The target is a flavodoxin-like domain-containing protein from Microbacteriaceae.

Target sequence: MKIVIVYESMFGNTRQIAEAIAEAEKDLALVSVVNVNEITPAVLANADAVIVGAPTHAHSLSRPETRAEAAKEASDPEQGLTLEPKASETGVREWLASKPDVPAYFAAFDTRADVPRVLSGAASAKIDRKLLKLGAKRLVDAESFLVKDNRLERDEQDRAAAWGLRVAQAAEKQLAHAR

Starting minibinder sequence: MSEFERIKRELAENFQPGVPMDKRRVEELFAALAARYRAAGGTAEELFDYLSERIPGFRIRFQRAVLGYQ

A model of the two together, with the target as the first chain:
């Protein structure tokens, strides 16, 4: 089976989670990890499942203004931040608003501040709702991975690997039933 | 004035020009408003959008000062 992971990342945290998921799934699936600004309809049409991940900005998916502000903060060398390729372009919000033809099965994840969810929100909740509205079926509940001081908390990549394995196992089970 | 409006007023004071933000108090005030929103059938995301329309700079400053970047 084929899984595509579509991600948005400002400072690499969401990309690292996407890569940990892909590594954990590689024995069950052919996995592609693709920046949201590089995803094509052909790659989506060829996948059995899509995993979508994004950073949480102000309770939701990023907006042009929050991406621009993050890029401004990265331009200060004292911050020690490195902006990801294409981070200032479009994001998952705009991509989902374009109503792409997605695979039948999905899972969603986000990165969010290591604070109570009432304060941060979770972008994956919005991704989940949008993918359901596009007609895709949820494989597992959405998941958040925690960031403190602009870096992943300890153990989050291990949590991502475990979650990724559950996603691939659920996809394998769903495809077996569809046969 | 309602307790919701009192909490909202104190929250907004932390976003006035030249006023140092009390981050811990901002977190408490936002959580209190969110609890009231949920009790009325709303969501914390809807509250965040509501506050962003009424408090100048709320979205950007809350993201930068309270949450950081992910």
């Amino acid at each position: 089976m084929k899984i595509v992971i579509v991600y948005e990342s400002m400072f690499g945290n969401t990309r690292q989670i996407a890569e940990a998921i892909a590594e954990a799934e590689k024995d069950l699936a052919l996995v592609s990890v693709v920046n949201v600004n590089e995803i094509t309809p052909a790659v989506l049409a060829n996948a059995d499942a899509v995993i979508v991940g994004a950073p949480t900005h102000a309770h939701s998916l990023s907006r042009p203004e929050t991406r621009a502000e993050a890029a401004k903060e990265a331009s200060d060398p004292e911050q020690g931040l490195t902006l990801e390729p294409k981070a200032s372009e479009t994001g998952v919000r705009e991509w989902l608003a374009s109503k792409p033809d997605v695979p039948a099965y999905f899972a969603a994840f986000d990165t969010r501040a290591d604070v109570p969810r009432v304060l941060s929100g979770a972008a994956s909740a919005k991704i989940d709702r949008k993918l359901l509205k596009l007609g895709a079926k949820r494989l597992v509940d959405a998941e958040s991975f925690l960031v403190k001081d602009n870096r992943l908390e300890r153990d989050e990549q291990d949590r991502a690997a475990a979650w990724g394995l559950r996603v691939a196992q659920a996809a394998e089970k769903q495809l077996a039933h569809a046969r | 004035m309602s307790e919701f409006e009192r909490i909202k007023r104190e929250l907004a004071e932390n976003f006035q020009p030249g006023v140092p933000m009390d981050k811990r108090r901002v977190e408490e005030l936002f959580a209190a408003l969110a609890a009231r929103y949920r009790a009325a059938g709303g969501t914390a995301e809807e509250l965040f959008d509501y506050l962003s329309e009424r408090i100048p700079g709320f979205r950007i400053r809350f993201q930068r000062a309270v949450l950081g970047y992910q």

All structures and changes in binding described here are computational predictions, not laboratory measurements.

The first variant, p.Phe30His, underperforms the starting design in silico. Phe30, in the binder's second helix, rests against the target's His59, whereas histidine meets target Leu119 instead. Although binder Phe62 also reaches Leu119, the smaller, more polar ring appears to be a poor replacement, and phenylalanine stays.

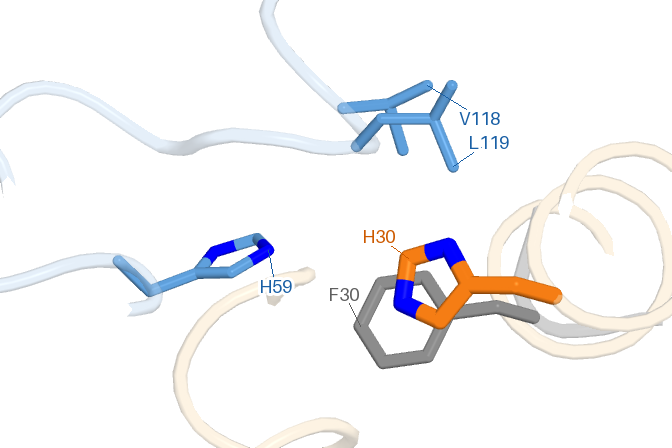
The p.Phe30His substitution near target His59, Val118 and Leu119, with the old side chain in gray, the new in orange and target residues in blue. In every panel, a dashed line is a polar contact in that particular model; a bond that most other predictions lack is treated as absent in the text.

With p.Arg59Ala, in the fourth helix, the design performs on a par with the start in silico. Arginine forms a salt bridge with target Glu65 and lies against Thr66 and the like-charged Arg63; alanine only grazes Ala58. Elsewhere, binder Phe30 and Phe62 gain hydrophobic contacts while Glu45 loses a hydrogen bond to target Ser60. Gains and losses may cancel, and arginine is retained.

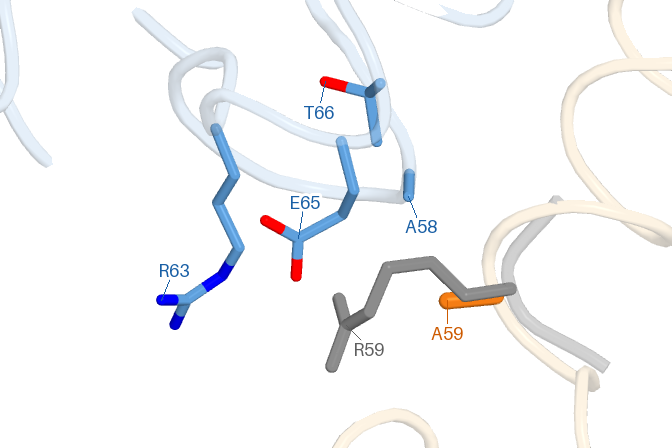
The p.Arg59Ala substitution with target Ala58, Arg63, Glu65 and Thr66.

The p.Tyr69Trp variant outperforms the start in silico and becomes the best design so far. In the binder's terminal loop, tyrosine contacts target Phe11, Ala70 and Glu73, and its backbone hydrogen-bonds to Asn150. Tryptophan preserves the Phe11, Ala70 and Asn150 interactions, extends to His57, Thr66 and Glu69, and hydrogen-bonds to Glu73. The larger indole probably fills this site more completely while still offering a donor to the carboxylate.

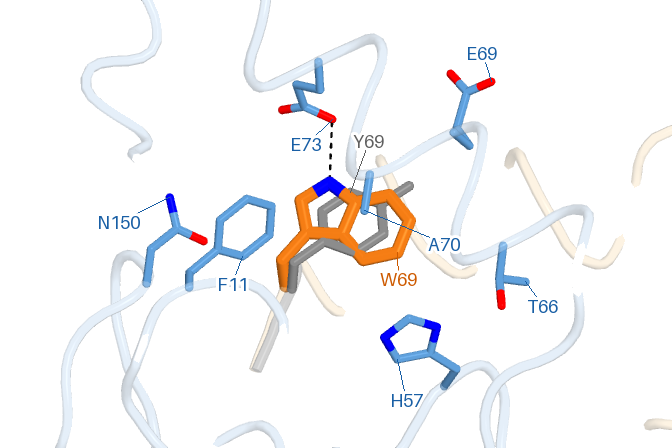
The p.Tyr69Trp substitution among target Phe11, His57, Thr66, Glu69, Ala70, Glu73 and Asn150.

Combining p.Gln16Ala + p.Ala40Arg leaves in silico performance essentially unchanged. Neither binder position, the former in a loop and the latter in the second helix, touches the target consistently before or after substitution. The pair is not carried forward.

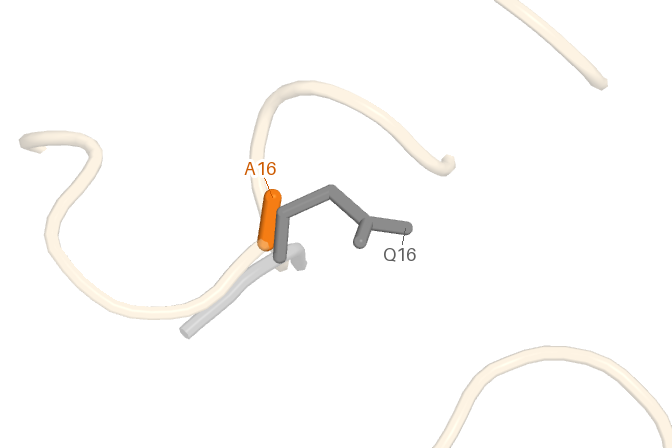
The p.Gln16Ala substitution, with no target residue near enough to draw.

Next, p.Ile60His underperforms the best design so far in silico. From the fourth helix, isoleucine lies across target Glu65, Thr66 and Glu69. Histidine keeps only Glu69, and binder Phe30 parts from target His59. Despite its acidic neighbours, this position seems better served by a branched aliphatic side chain, which can lean on their nonpolar carbons. Isoleucine remains.

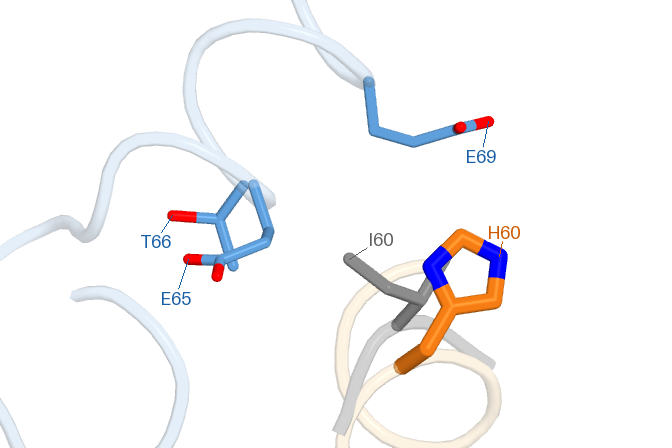
The p.Ile60His substitution beside target Glu65, Thr66 and Glu69.

Introducing p.Ala31Gln yields a variant that outperforms the best design so far in silico and takes its place. Alanine, in the second helix, makes no lasting contact, but glutamine reaches target Val118 and Leu119, and binder Phe62 also settles against Leu119. The benefit plausibly comes from a side chain long enough to help cover this hydrophobic patch.

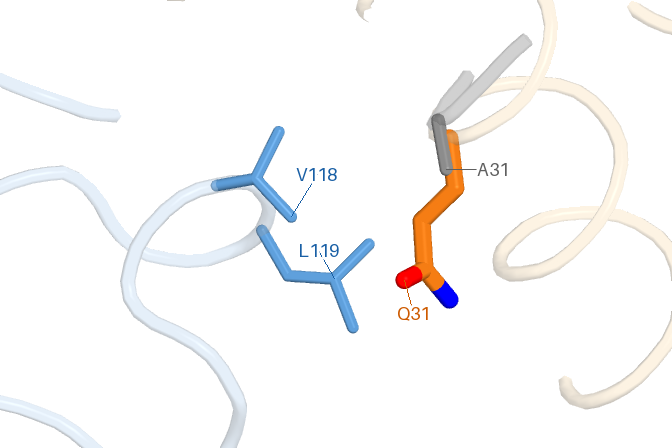
The p.Ala31Gln substitution next to target Val118 and Leu119.

In silico, p.Leu67Ile underperforms and is set aside. Leucine, in the fourth helix, contacts target Ala113 and Ser120; isoleucine exchanges Ala113 for Leu119. Binder Trp69 gains packing against target Glu73, but Phe30 leaves Leu119, and the backbone hydrogen bonds from binder Trp69 to target Asn150 and from Gln70 to Thr111 disappear. Branching nearer the backbone may displace the binder's adjoining tail.

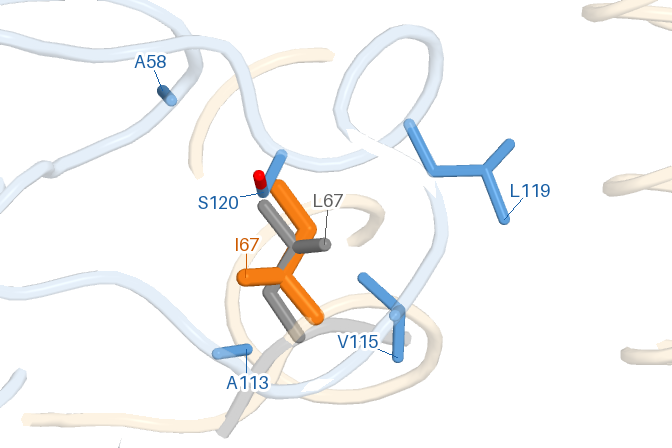
The p.Leu67Ile substitution with target Ala58, Ala113, Val115, Leu119 and Ser120.

Applied to the design that now carries Trp69 and Gln31, p.Arg59Ala again performs comparably in silico. Here arginine touches target Ala58, Arg63 and Thr66 without a salt bridge, and alanine merely brushes Ala58. Relief of repulsion from Arg63 could offset the lost packing. Arginine stays, although it appears dispensable.

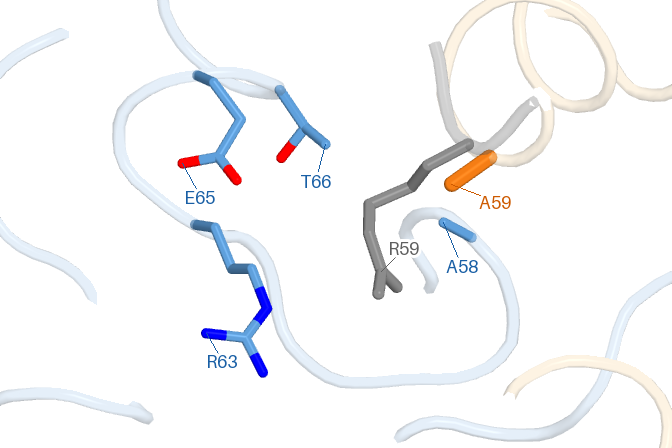
The p.Arg59Ala substitution near target Ala58, Arg63, Glu65 and Thr66.

The p.Phe30Met variant underperforms the best design so far in silico and is dropped. Phenylalanine now spans target His59 and Leu119, whereas methionine makes only glancing contact with Leu119; binder Arg59 also loses target Ala58. Hydrophobicity alone seems insufficient, since a flexible chain lacks the broad, flat face of the phenyl ring.

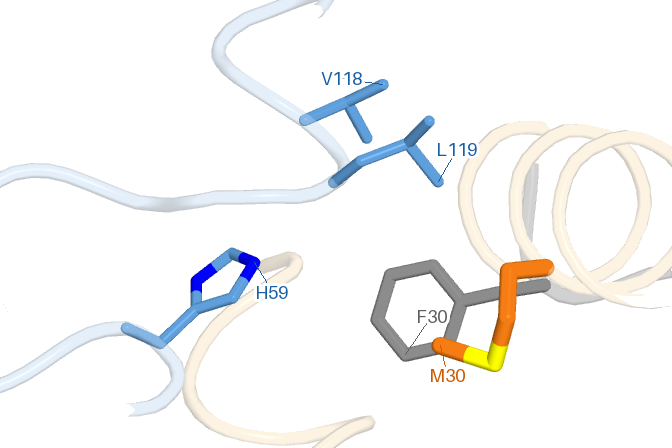
The p.Phe30Met substitution facing target His59, Val118 and Leu119.

In the third helix, p.Glu45Trp underperforms in silico. Glutamate forms salt bridges with target Lys126 and Arg129. Tryptophan lies against His59, Ala125 and Lys126 but cannot pair with either positive charge. The new packing apparently fails to repay the lost electrostatic attraction, so the substitution is not kept.

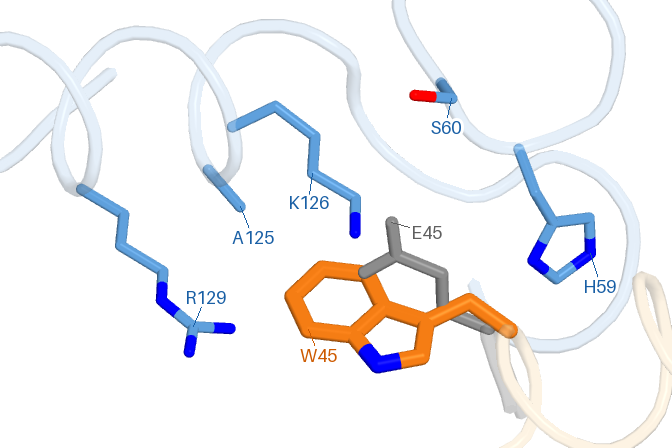
The p.Glu45Trp substitution with target His59, Ser60, Ala125, Lys126 and Arg129.

Also in the third helix, p.Phe48Leu underperforms the best design so far in silico. Both side chains contact target Ala58 and His59, so the direct partners do not explain the result. Nearby, however, binder Phe30 loses His59, binder Arg59 loses Ala58, and Leu67 shifts from target Ala113 to Leu119. Phenylalanine, which is retained, may help hold these neighbours in position.

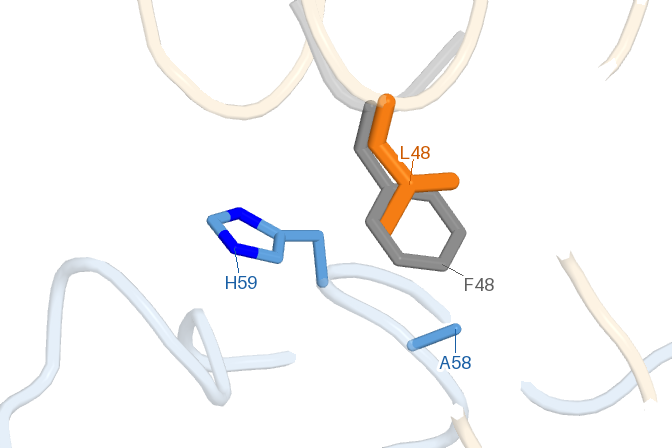
The p.Phe48Leu substitution against target Ala58 and His59.

Together, p.Glu45Asp + p.Phe62Trp outperform the best design so far in silico, and both are carried forward. The shorter aspartate keeps the salt bridge to target Lys126, gives up Arg129 and hydrogen-bonds to His59. In the fourth helix, tryptophan maintains phenylalanine's contact with target Leu119 and adds a hydrogen bond to its backbone, which a phenyl ring cannot donate. Binder Trp69 also gains packing against Glu73, while Arg59 leaves target Ala58. Either new hydrogen bond could help, but neither substitution is tested alone, so the credit cannot be divided.

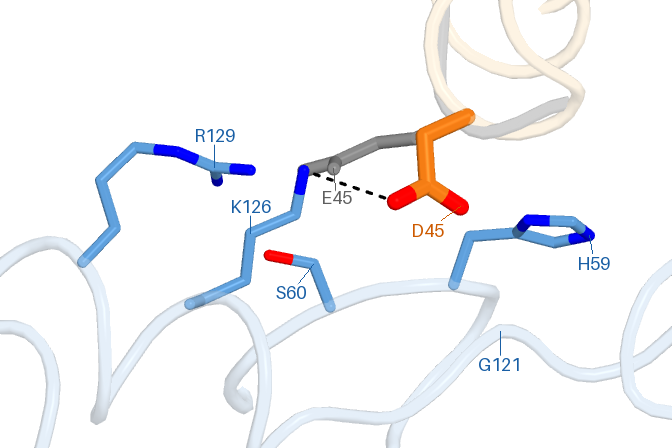
The p.Glu45Asp substitution among target His59, Ser60, Gly121, Lys126 and Arg129.

On this background, p.Phe30Trp underperforms in silico. Tryptophan keeps phenylalanine's contacts with target His59, Val118 and Leu119 and adds a hydrogen bond to the Val118 backbone, while binder Arg59 regains its salt bridge with Glu65. Only binder Ala44 loses a contact, with Val118. These changes do not readily explain the decline, though the bulkier ring may crowd the site. Phenylalanine stays.

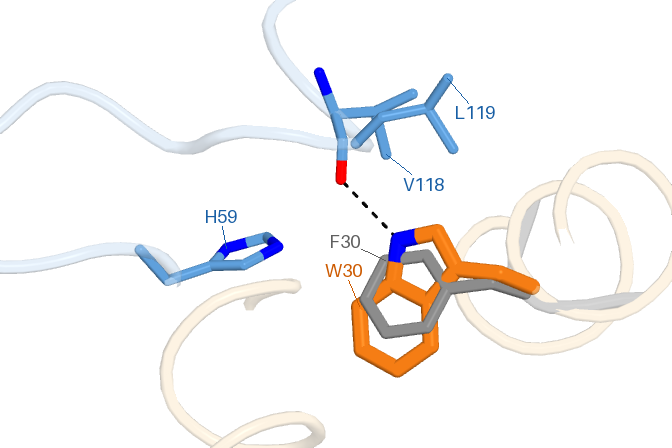
The p.Phe30Trp substitution beside target His59, Val118 and Leu119.

The p.Gln31Leu variant roughly matches the best design so far in silico. Leucine covers target Val118 and Leu119 just as glutamine does, suggesting that reach beyond alanine matters more here than polarity. Glutamine is retained.

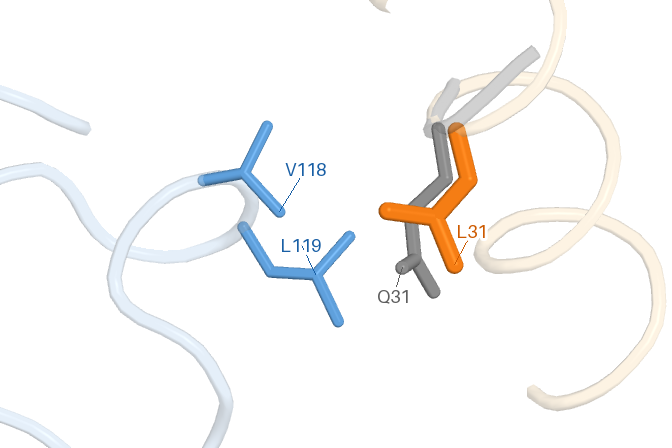
The p.Gln31Leu substitution with target Val118 and Leu119.

Reversing a charge in the second helix with p.Glu27Arg makes no clear difference in silico, and glutamate stays. Both residues lean on target Leu119, presumably through their aliphatic stems, and neither forms a salt bridge with the target.

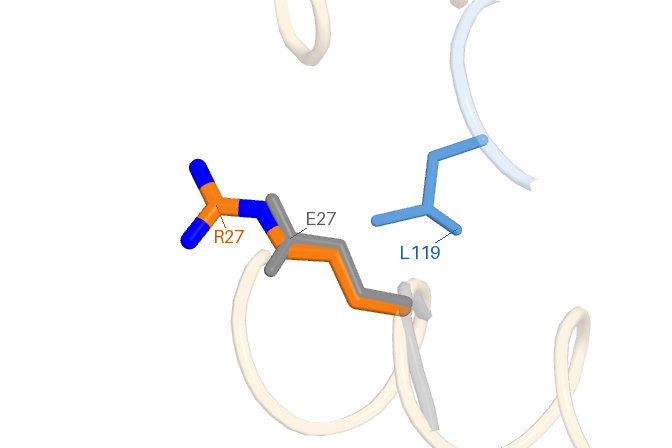
The p.Glu27Arg substitution next to target Leu119.

The best design overall carries p.Ala31Gln + p.Glu45Asp + p.Phe62Trp + p.Tyr69Trp. It outperforms the start in silico by a wide margin, and its interface is predicted with confidence.

Final sequence: MSEFERIKRELAENFQPGVPMDKRRVEELFQALAARYRAAGGTADELFDYLSERIPGFRIRWQRAVLGWQ

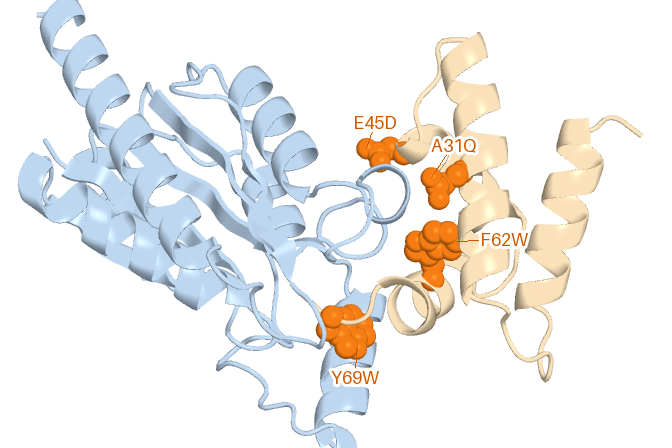
The final complex, with the target in pale blue, the binder in pale orange and side chains that differ from the start as orange spheres.

For this target, the predictions favor a binder that covers His59 and the hydrophobic Val118 and Leu119 with well-fitted side chains. That means phenylalanine at binder positions 30 and 48, and a residue with the reach of glutamine or leucine at 31. An acidic residue at 45 complements target Lys126, with aspartate favored in combination with Trp62, which bonds to the Leu119 backbone. Along the fourth helix, Ile60 suits the target's surface around Thr66, and Leu67 suits Ala113 and Ser120. In the tail, tryptophan at 69 fills the site between target Phe11 and Glu73. Binder Gln63, Arg64 and Gln70 also make polar contacts in the final model, but their importance is untested.

The predictions disfavor histidine, methionine or tryptophan at binder position 30, tryptophan in place of the acid at 45, leucine at 48, histidine at 60 and isoleucine at 67. Positions 27 and 59, and the pair 16 and 40, tolerate the substitutions tried. Fit and charge complementarity appear to matter more than bulk, since tryptophan is favored at 69 but disfavored at 30 and 45.